Engineer: How does a small helical binder grip a patch where greasy side chains and bare backbone lie between charged residues? The target is a bacterial DUF302 domain-containing protein.

Target sequence: MESNDKYGIKRAVPLAFEEALEKTKEALKAEGFGVLTEIDLKAKFKEKLDEDFGSYVILGACNPQYAFEALGKDMDIGLLLPCNVVVYEENSSTVVAAIDAKKMLSVTGSDELEQFAGDVNEMLRRAIESI

Starting 90-residue minibinder: GPLSPSEESNRAWVAENVAFLRRILLQLRADEFVSPEDRAEAEELIAIADTGKVDPALVMTIMLRMAGIARRARQRRQRRARALGLPPVQ

Predicted structure:
Amino acid sequence: MESNDKYGIKRAVPLAFEEALEKTKEALKAEGFGVLTEIDLKAKFKEKLDEDFGSYVILGACNPQYAFEALGKDMDIGLLLPCNVVVYEENSSTVVAAIDAKKMLSVTGSDELEQFAGDVNEMLRRAIESI
Amino acid sequence: GPLSPSEESNRAWVAENVAFLRRILLQLRADEFVSPEDRAEAEELIAIADTGKVDPALVMTIMLRMAGIARRARQRRQRRARALGLPPVQ
């Protein structure tokens, strides 16, 4: 289910890339995250460098209630937002990985932010597990 | 054609978060540490929330501007506390 990763929570799903991407977006929204940005690296590498790159999408997911609380305390928290979720092809399956909000916010030293980062991680974990 | 489940979910997400943001904006509007300029901005954001024109990007714009208002109010509150010799305000 979960692999050991220094950056976040990672899961290989037995779905084709396009289906996994759509289910990821739906799962994130069910947990309160809006998908605000979507970067298609395969398309970008082909467009900008004429390079063939595997399917790889970066989603910027944000829960405005939690983002408001964090940014209201310190505008520089924006350097750590939004929560990135990546979806990419690997062999015959698709990998979905979400940032570990606790690791991300631990640099702040704020007990308040670390507690809500735990809530964010549980939301992201549930989203990934529901795919 | 009819909305996909993802599009219906997106609309629900927007509505839910606009309601949340509007509630907080009303609290900021009444906060004594919110400057007249920031109070005017809060009024503008409430009006935007009330138009019914809602998309995910607008939710984020309202949230970011609100966060700025809240942060500046917190800073003013902390300056007052420091001037009075009180502990820092969270």
């Amino acid at each position: 289910m979960e692999s050991n990763d220094k950056y976040g929570i990672k899961r290989a799903v037995p779905l084709a890339f396009e289906e996994a991407l759509e289910k990821t977006k739906e799962a994130l929204k069910a947990e309160g995250f809006g998908v605000l940005t979507e970067i298609d690296l395969k398309a970008k590498f082909k467009e900008k460098l004429d390079e063939d790159f595997g399917s790889y999408v970066i989603l910027g997911a944000c829960n405005p209630q939690y983002a408001f609380e964090a940014l209201g305390k310190d505008m520089d928290i924006g350097l750590l937002l939004p929560c990135n979720v990546v979806v990419y092809e690997e062999n015959s399956s698709t990998v979905v990985a979400a940032i570990d909000a606790k690791k991300m916010l631990s640099v702040t030293g704020s007990d308040e932010l670390e507690q809500f980062a735990g809530d964010v991680n549980e939301m992201l974990r549930r989203a990934i597990e529901s795919i | 054609g009819p909305l996909s489940p993802s599009e219906e979910s997106n609309r629900a997400w927007v509505a839910e978060n606009v309601a949340f943001l509007r509630r907080i904006l009303l609290q900021l509007r009444a906060d004594e540490f919110v400057s007249p300029e920031d109070r005017a901005e809060a009024e503008e954001l409430i009006a935007i929330a009330d138009t019914g024109k809602v998309d995910p990007a607008l939710v984020m714009t309202i949230m970011l501007r609100m966060a700025g208002i809240a942060r500046r109010a917190r800073q003013r509150r902390q300056r007052r506390a420091r001037a009075l010799g009180l502990p820092p305000v969270q």

Analyst: It has to cover nonpolar surface without stranding polar groups away from water. The structures and binding effects here, however plausible, are computed rather than measured.

Engineer: Before I put Asn17Tyr, in the binder's first helix, on the order sheet, does it hurt binding?

Analyst: Yes, predicted binding suffers. Neither this variant nor the start settles reliably on the target, so contacts cannot explain why. Asn17 stays.

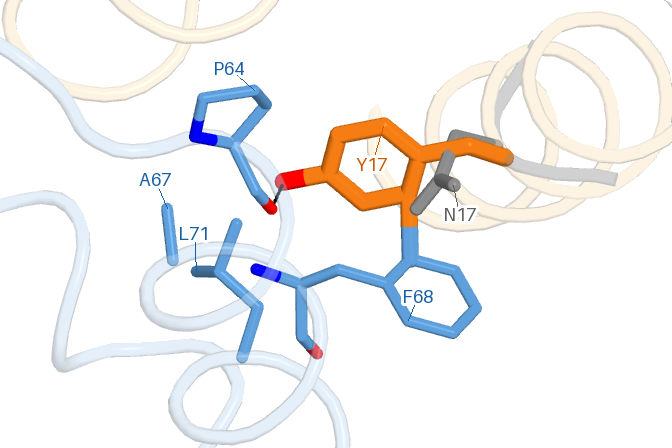
Asn17Tyr, with the old binder laid onto the new pose, shows the old side chain in gray, the new in orange, and target Pro64, Ala67, Phe68 and Leu71 in blue. Throughout, dashed lines are the polar contacts of just the one model drawn; the text follows the consensus of the predictions, so the two can differ.

Engineer: What is the expected outcome of Phe20Tyr/Leu64Tyr?

Analyst: Probably unchanged binding. Tyr20, in the first helix, rests on target Gln65, and Tyr64, in the third, on target Met75. Those contacts bring no clear advantage, so the start remains the best design so far.

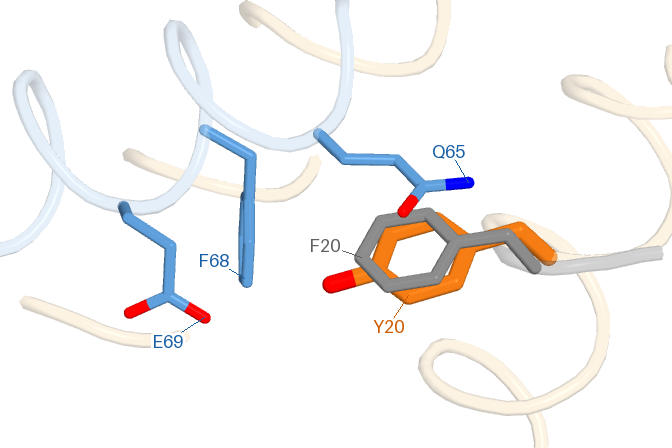
Phe20Tyr is shown beside target Gln65, Phe68 and Glu69.

Engineer: How's binding affected by Arg74Met?

Analyst: It isn't, really, in the prediction. This step removes a positive charge from the third helix, but the binder's placement remains uncertain, and the change is dropped.

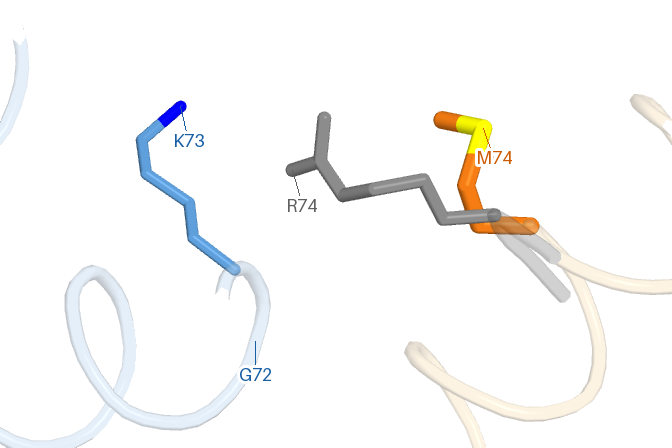
Arg74Met is shown near target Gly72 and Lys73.

Engineer: Would Arg71Asn hurt binding?

Analyst: No, it is predicted to help. Asn71, in the third helix, hydrogen-bonds to the backbone of target Gly72 and lies against target Met75. Glycine leaves its backbone accessible, and a short amide may meet it more easily than a long, flexible arginine. The change is kept.

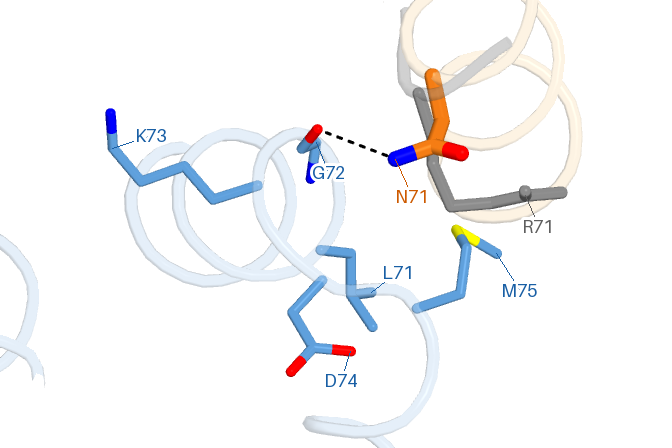
Arg71Asn is shown with the target stretch from Leu71 to Met75.

Engineer: What should I expect from Met60Trp/Arg74Tyr, both in the third helix?

Analyst: Probably improved binding. Trp60 keeps methionine's contacts with target Leu36, Cys62 and Pro64 and extends to Gly34 and Asn63. Tyr74 lies against target Lys73, which arginine only grazes. Broader coverage and less like-charge repulsion could each contribute, and both changes carry forward.

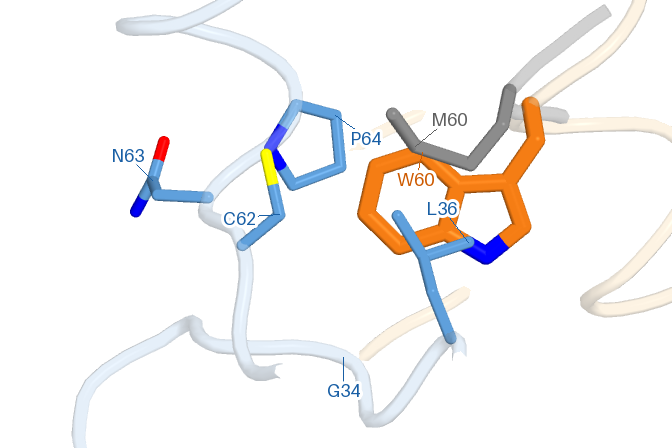
Met60Trp is shown with target Gly34, Leu36, Cys62, Asn63 and Pro64.

Engineer: How does Ile24Lys affect binding?

Analyst: Hardly at all, as modelled. This first-helix lysine keeps isoleucine's contact with target Phe68 and adds a salt bridge to target Glu69, while binder Asn17 gains a hydrogen bond to target Gln65. Such bonds may only repay the cost of shedding water. Ile24 stays at this step.

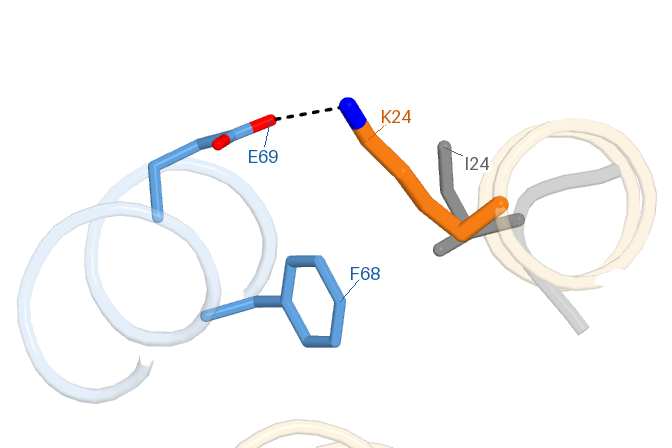
Ile24Lys is shown beside target Phe68 and Glu69.

Engineer: Before I order Pro56Glu, does it cost any binding?

Analyst: No, predicted binding improves. Proline, early in the third helix, makes no lasting target contact, whereas glutamate forms a salt bridge with target Lys29. Giving an idle position a charged partner plausibly explains the gain, though replacing proline could also affect the helix. Glu56 is kept.

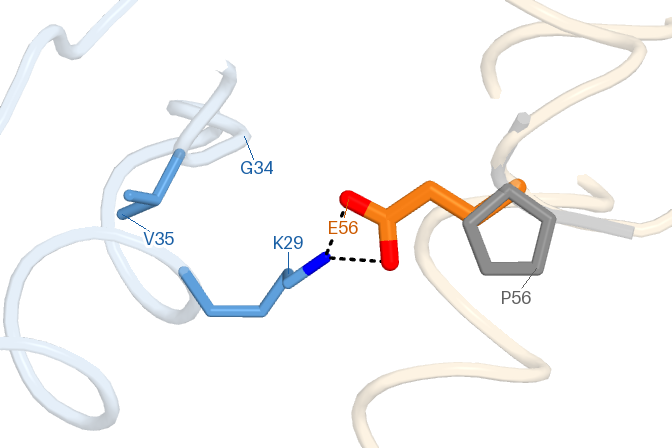
Pro56Glu is shown with target Lys29, Gly34 and Val35.

Engineer: What is the expected outcome of Asn17Leu/Met63Glu?

Analyst: Much weaker predicted binding. Binder Asn17 touches target Pro64, and Met63, in the third helix, nestles among target Pro64, Ala67, Phe68 and Leu71. The variant has no dependable placement. Burying a charge in that greasy patch is a likely cause, although Leu17 may share the blame. Neither is kept.

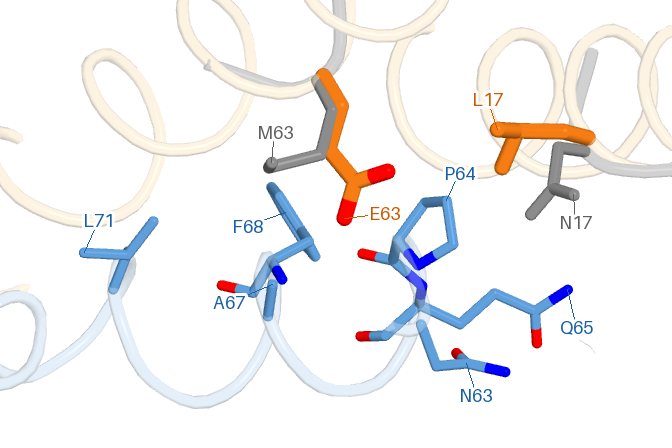
Asn17Leu/Met63Glu is laid onto the earlier design's pose, near target Pro64, Gln65, Ala67, Phe68 and Leu71.

Engineer: How's binding affected by Met63Phe?

Analyst: Very negatively, in the prediction. The ring still touches target Pro64, Ala67 and Phe68 but misses Leu71. Binder Val59 leaves target Pro64, and binder Asn71 loses packing and a hydrogen bond at target Gly72. New contacts, from binder Ser6 to target Glu26 and binder Glu56 to the target's Val35 backbone, do not compensate. A rigid ring may shift the binder where flexible methionine fits, so Met63 stays.

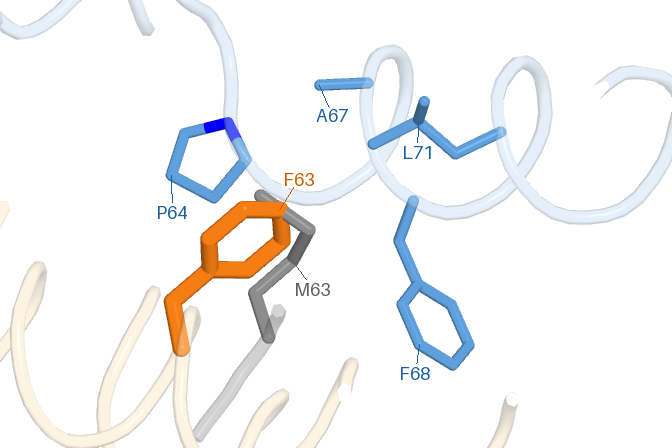
Met63Phe is shown among target Pro64, Ala67, Phe68 and Leu71.

Engineer: Does Phe20Tyr/Gln75Arg hurt binding?

Analyst: No, it is predicted to be essentially neutral. Tyr20 stays against target Gln65 but trades contact with target Phe68 for a hydrogen bond to Glu69, perhaps an even exchange. In the third helix, Gln75 only brushes target Lys73, and arginine finds no lasting partner. Neither is kept.

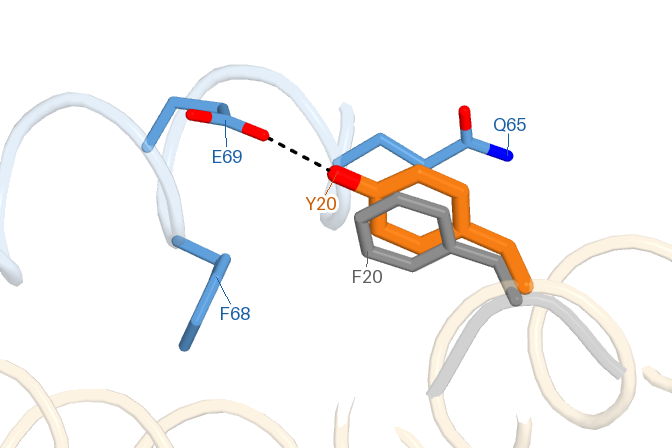
Phe20Tyr is shown with target Gln65, Phe68 and Glu69.

Engineer: What should I expect from Ala67Leu in the binder's third helix?

Analyst: Sharply diminished predicted binding. Leucine touches target Phe68 and Leu71, as alanine does, but binder Val59 and Met63 both lose target Pro64, and Met63 also loses target Ala67. Although binder Ser6 picks up target Glu26, the added bulk seems to prop the helix away from the surface. Alanine stays.

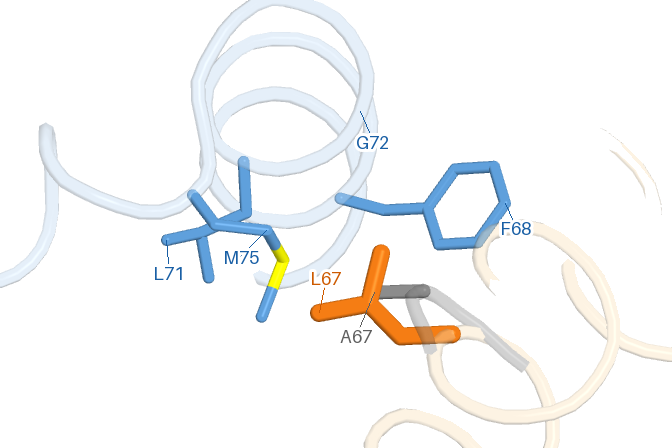
Ala67Leu is shown with target Phe68, Leu71, Gly72 and Met75.

Engineer: How does Phe20Leu/Asn71Trp affect binding?

Analyst: Negatively, by a large computed margin. Leu20 keeps target Gln65 but loses Phe68, which binder Leu28 now touches. Trp71 spreads over target Gly72 through Met75 without asparagine's hydrogen bonds to Gly72, and binder Tyr74 comes off target Lys73. Extra surface may be a poor substitute for those bonds, but the two changes cannot be separated. Both are dropped.

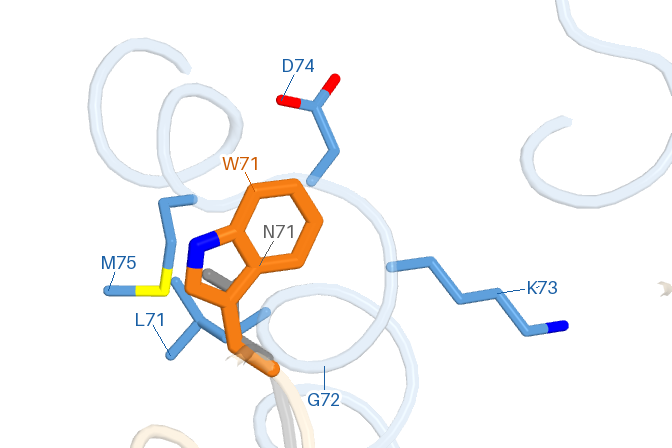
Asn71Trp is shown with the target stretch from Leu71 to Met75.

Engineer: Before Asn17His/Tyr74Arg goes on the order sheet, does it hurt?

Analyst: Yes, predicted binding suffers. His17 keeps target Pro64 and hydrogen-bonds to target Gln65 and the Gly32 backbone. Arg74 still touches target Lys73 and bonds to its backbone, while binder Trp13 gains a bond to the target's Phe33 backbone. These added contacts do not explain the loss, though arginine beside lysine may bring repulsion. Asn17 and Tyr74 stay.

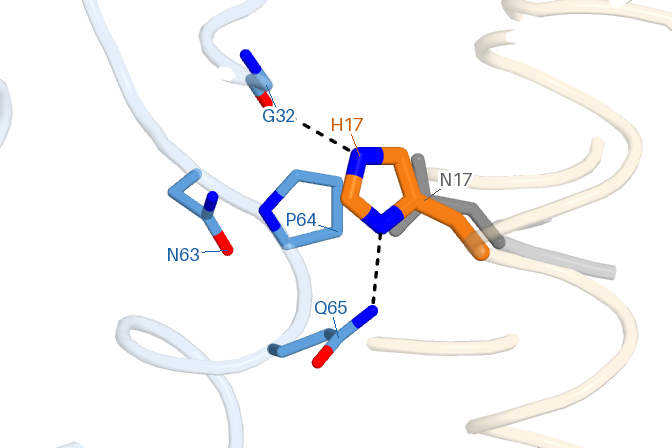
Asn17His is shown with target Gly32, Asn63, Pro64 and Gln65.

Engineer: What is the expected outcome of Ser9Leu/Ile24Lys?

Analyst: Probably improved binding. In the first helix, Ser9 scarcely reaches target Lys29, whereas leucine lies against target Glu26 and Ala30. Lys24 again touches target Phe68 and pairs with Glu69, and binder Asn17 bonds to target Gln65. Ile24Lys alone is neutral in an earlier design, which suggests that leucine's nonpolar contact supplies the gain. Both carry forward.

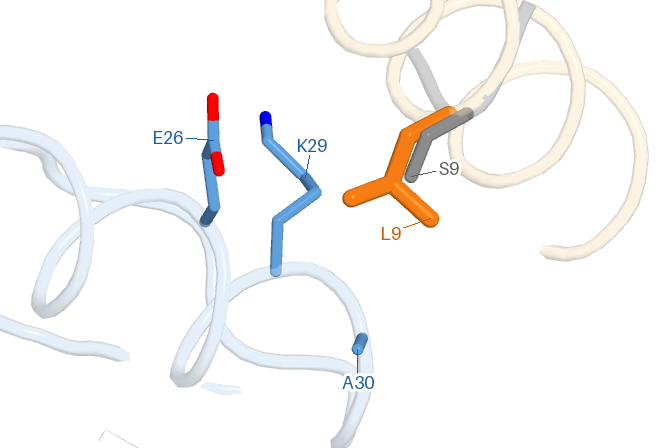
Ser9Leu is shown with target Glu26, Lys29 and Ala30.

Engineer: How's binding affected by Trp13Asp/Phe20Gln?

Analyst: Predicted binding falls steeply. Trp13, in the first helix, covers target Lys29, Gly32, Phe33, Gly34 and Pro64 and hydrogen-bonds to the Gly32 backbone. Binder Phe20 covers target Gln65 and Phe68. With smaller polar groups replacing both rings, no reliable docking remains, presumably because so much packing disappears. Neither change is kept.

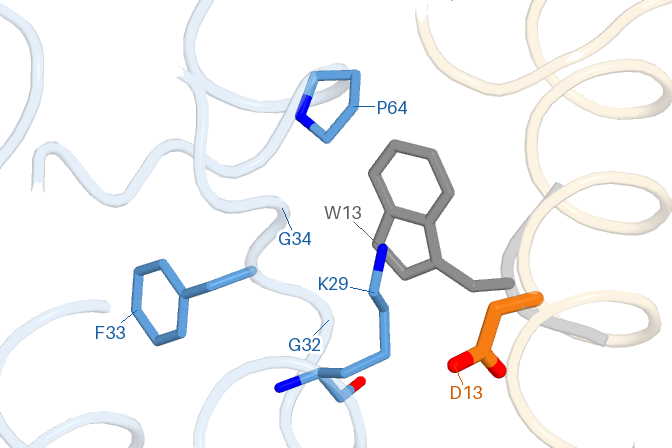
Trp13Asp is laid onto the earlier design's pose, near target Lys29, Gly32, Phe33, Gly34 and Pro64.

Engineer: Would Pro36Ala/Leu86Glu hurt binding?

Analyst: No, it is essentially neutral as modelled. Binder position 36 is in the second helix and 86 in a loop. Neither holds on to the target before or after, which likely explains the indifference. The best design so far stands.

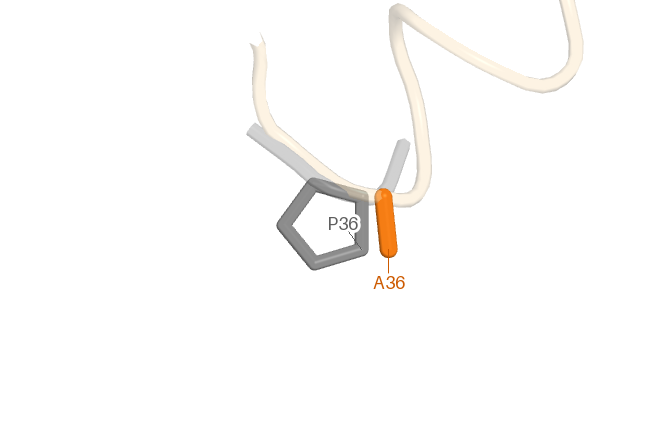
Pro36Ala is shown with no target residue close enough to draw.

Engineer: What should I expect from Asn10Tyr/Trp13Thr?

Analyst: Far weaker predicted binding. Asn10, in the first helix, hydrogen-bonds to target Lys29, and Trp13 lies across the neighbouring target loop. Without them, the binder's placement becomes uncertain. Threonine is probably too small to cover that loop, though no step changes Trp13 alone. Both original residues stay.

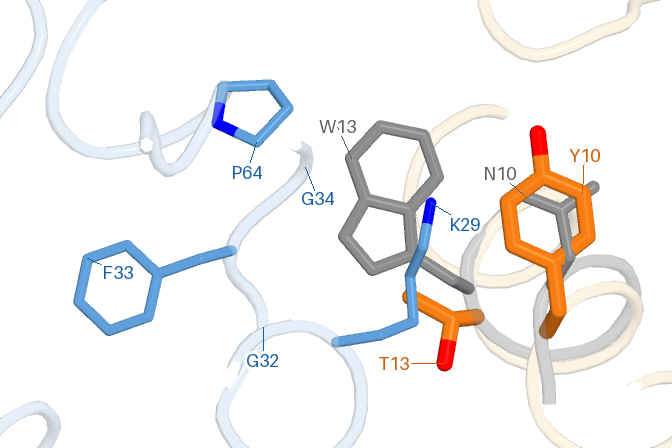
Asn10Tyr/Trp13Thr is laid onto the earlier design's pose, near target Lys29, Gly32, Phe33, Gly34 and Pro64.

Engineer: How does Phe20Trp/Trp60Gln affect binding?

Analyst: Very little, in the prediction. Trp20 adds target Pro64 to its hold on Gln65 and Phe68. Gln60 keeps target Leu36 and Cys62 and bonds to the Cys62 backbone, but gives up Gly34 and Pro64. Binder Ser6 and Glu56 gain contacts, while binder Asn17, Met63 and Asn71 lose some. Gains and losses may cancel, and neither change is kept.

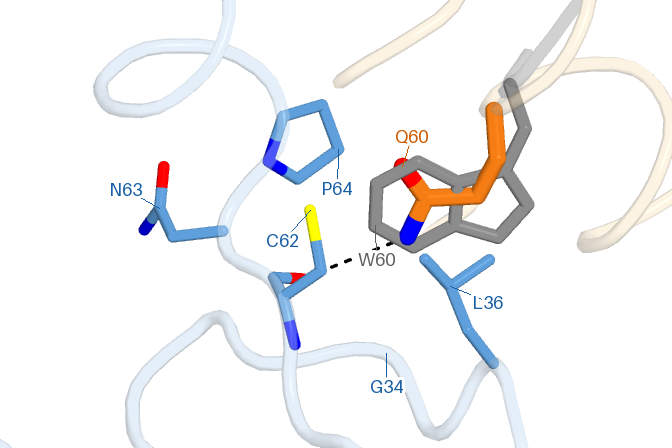
Trp60Gln is shown with target Gly34, Leu36, Cys62, Asn63 and Pro64.

Engineer: Which design ranks highest overall?

Analyst: The one carrying Ser9Leu/Ile24Lys/Pro56Glu/Met60Trp/Arg71Asn/Arg74Tyr. It is predicted to bind far better than the start, with a confidently modelled interface.

Its sequence: GPLSPSEELNRAWVAENVAFLRRKLLQLRADEFVSPEDRAEAEELIAIADTGKVDEALVWTIMLRMAGIANRAYQRRQRRARALGLPPVQ

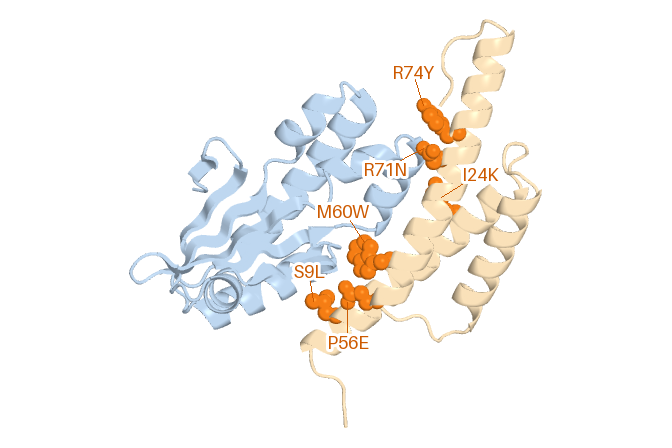
The whole complex shows the target in pale blue and the binder in pale orange, with side chains that differ from the start as orange spheres.

Engineer: So what does this target want from a binder?

Analyst: The predictions favor a closely fitted nonpolar centre carried by the first and third helices. Flexible Met63 and small Ala67 on the binder suit the patch formed by target Pro64, Phe68 and Leu71, supported by binder Val59, Met66 and Ala70. Around them, the predictions favor binder Trp13 over the target's Gly32 loop and an aromatic ring at binder position 20. Binder Trp60 covers target Leu36 and Cys62, although glutamine is tolerated there alongside Trp20.

At the edges, they favor binder Leu9 against target Ala30, an acid at binder position 56 facing target Lys29, binder Asn71 bonding to the target's Gly72 backbone, and binder Tyr74 along target Lys73. Binder Asn10, Asn17 and Lys24 supply further polar contacts, though an extra hydrogen bond or salt bridge does not guarantee better predicted binding.

In the binder, they argue against a charge or rigid ring at 63, added bulk at 67, and combinations that give up Trp13 or Asn71.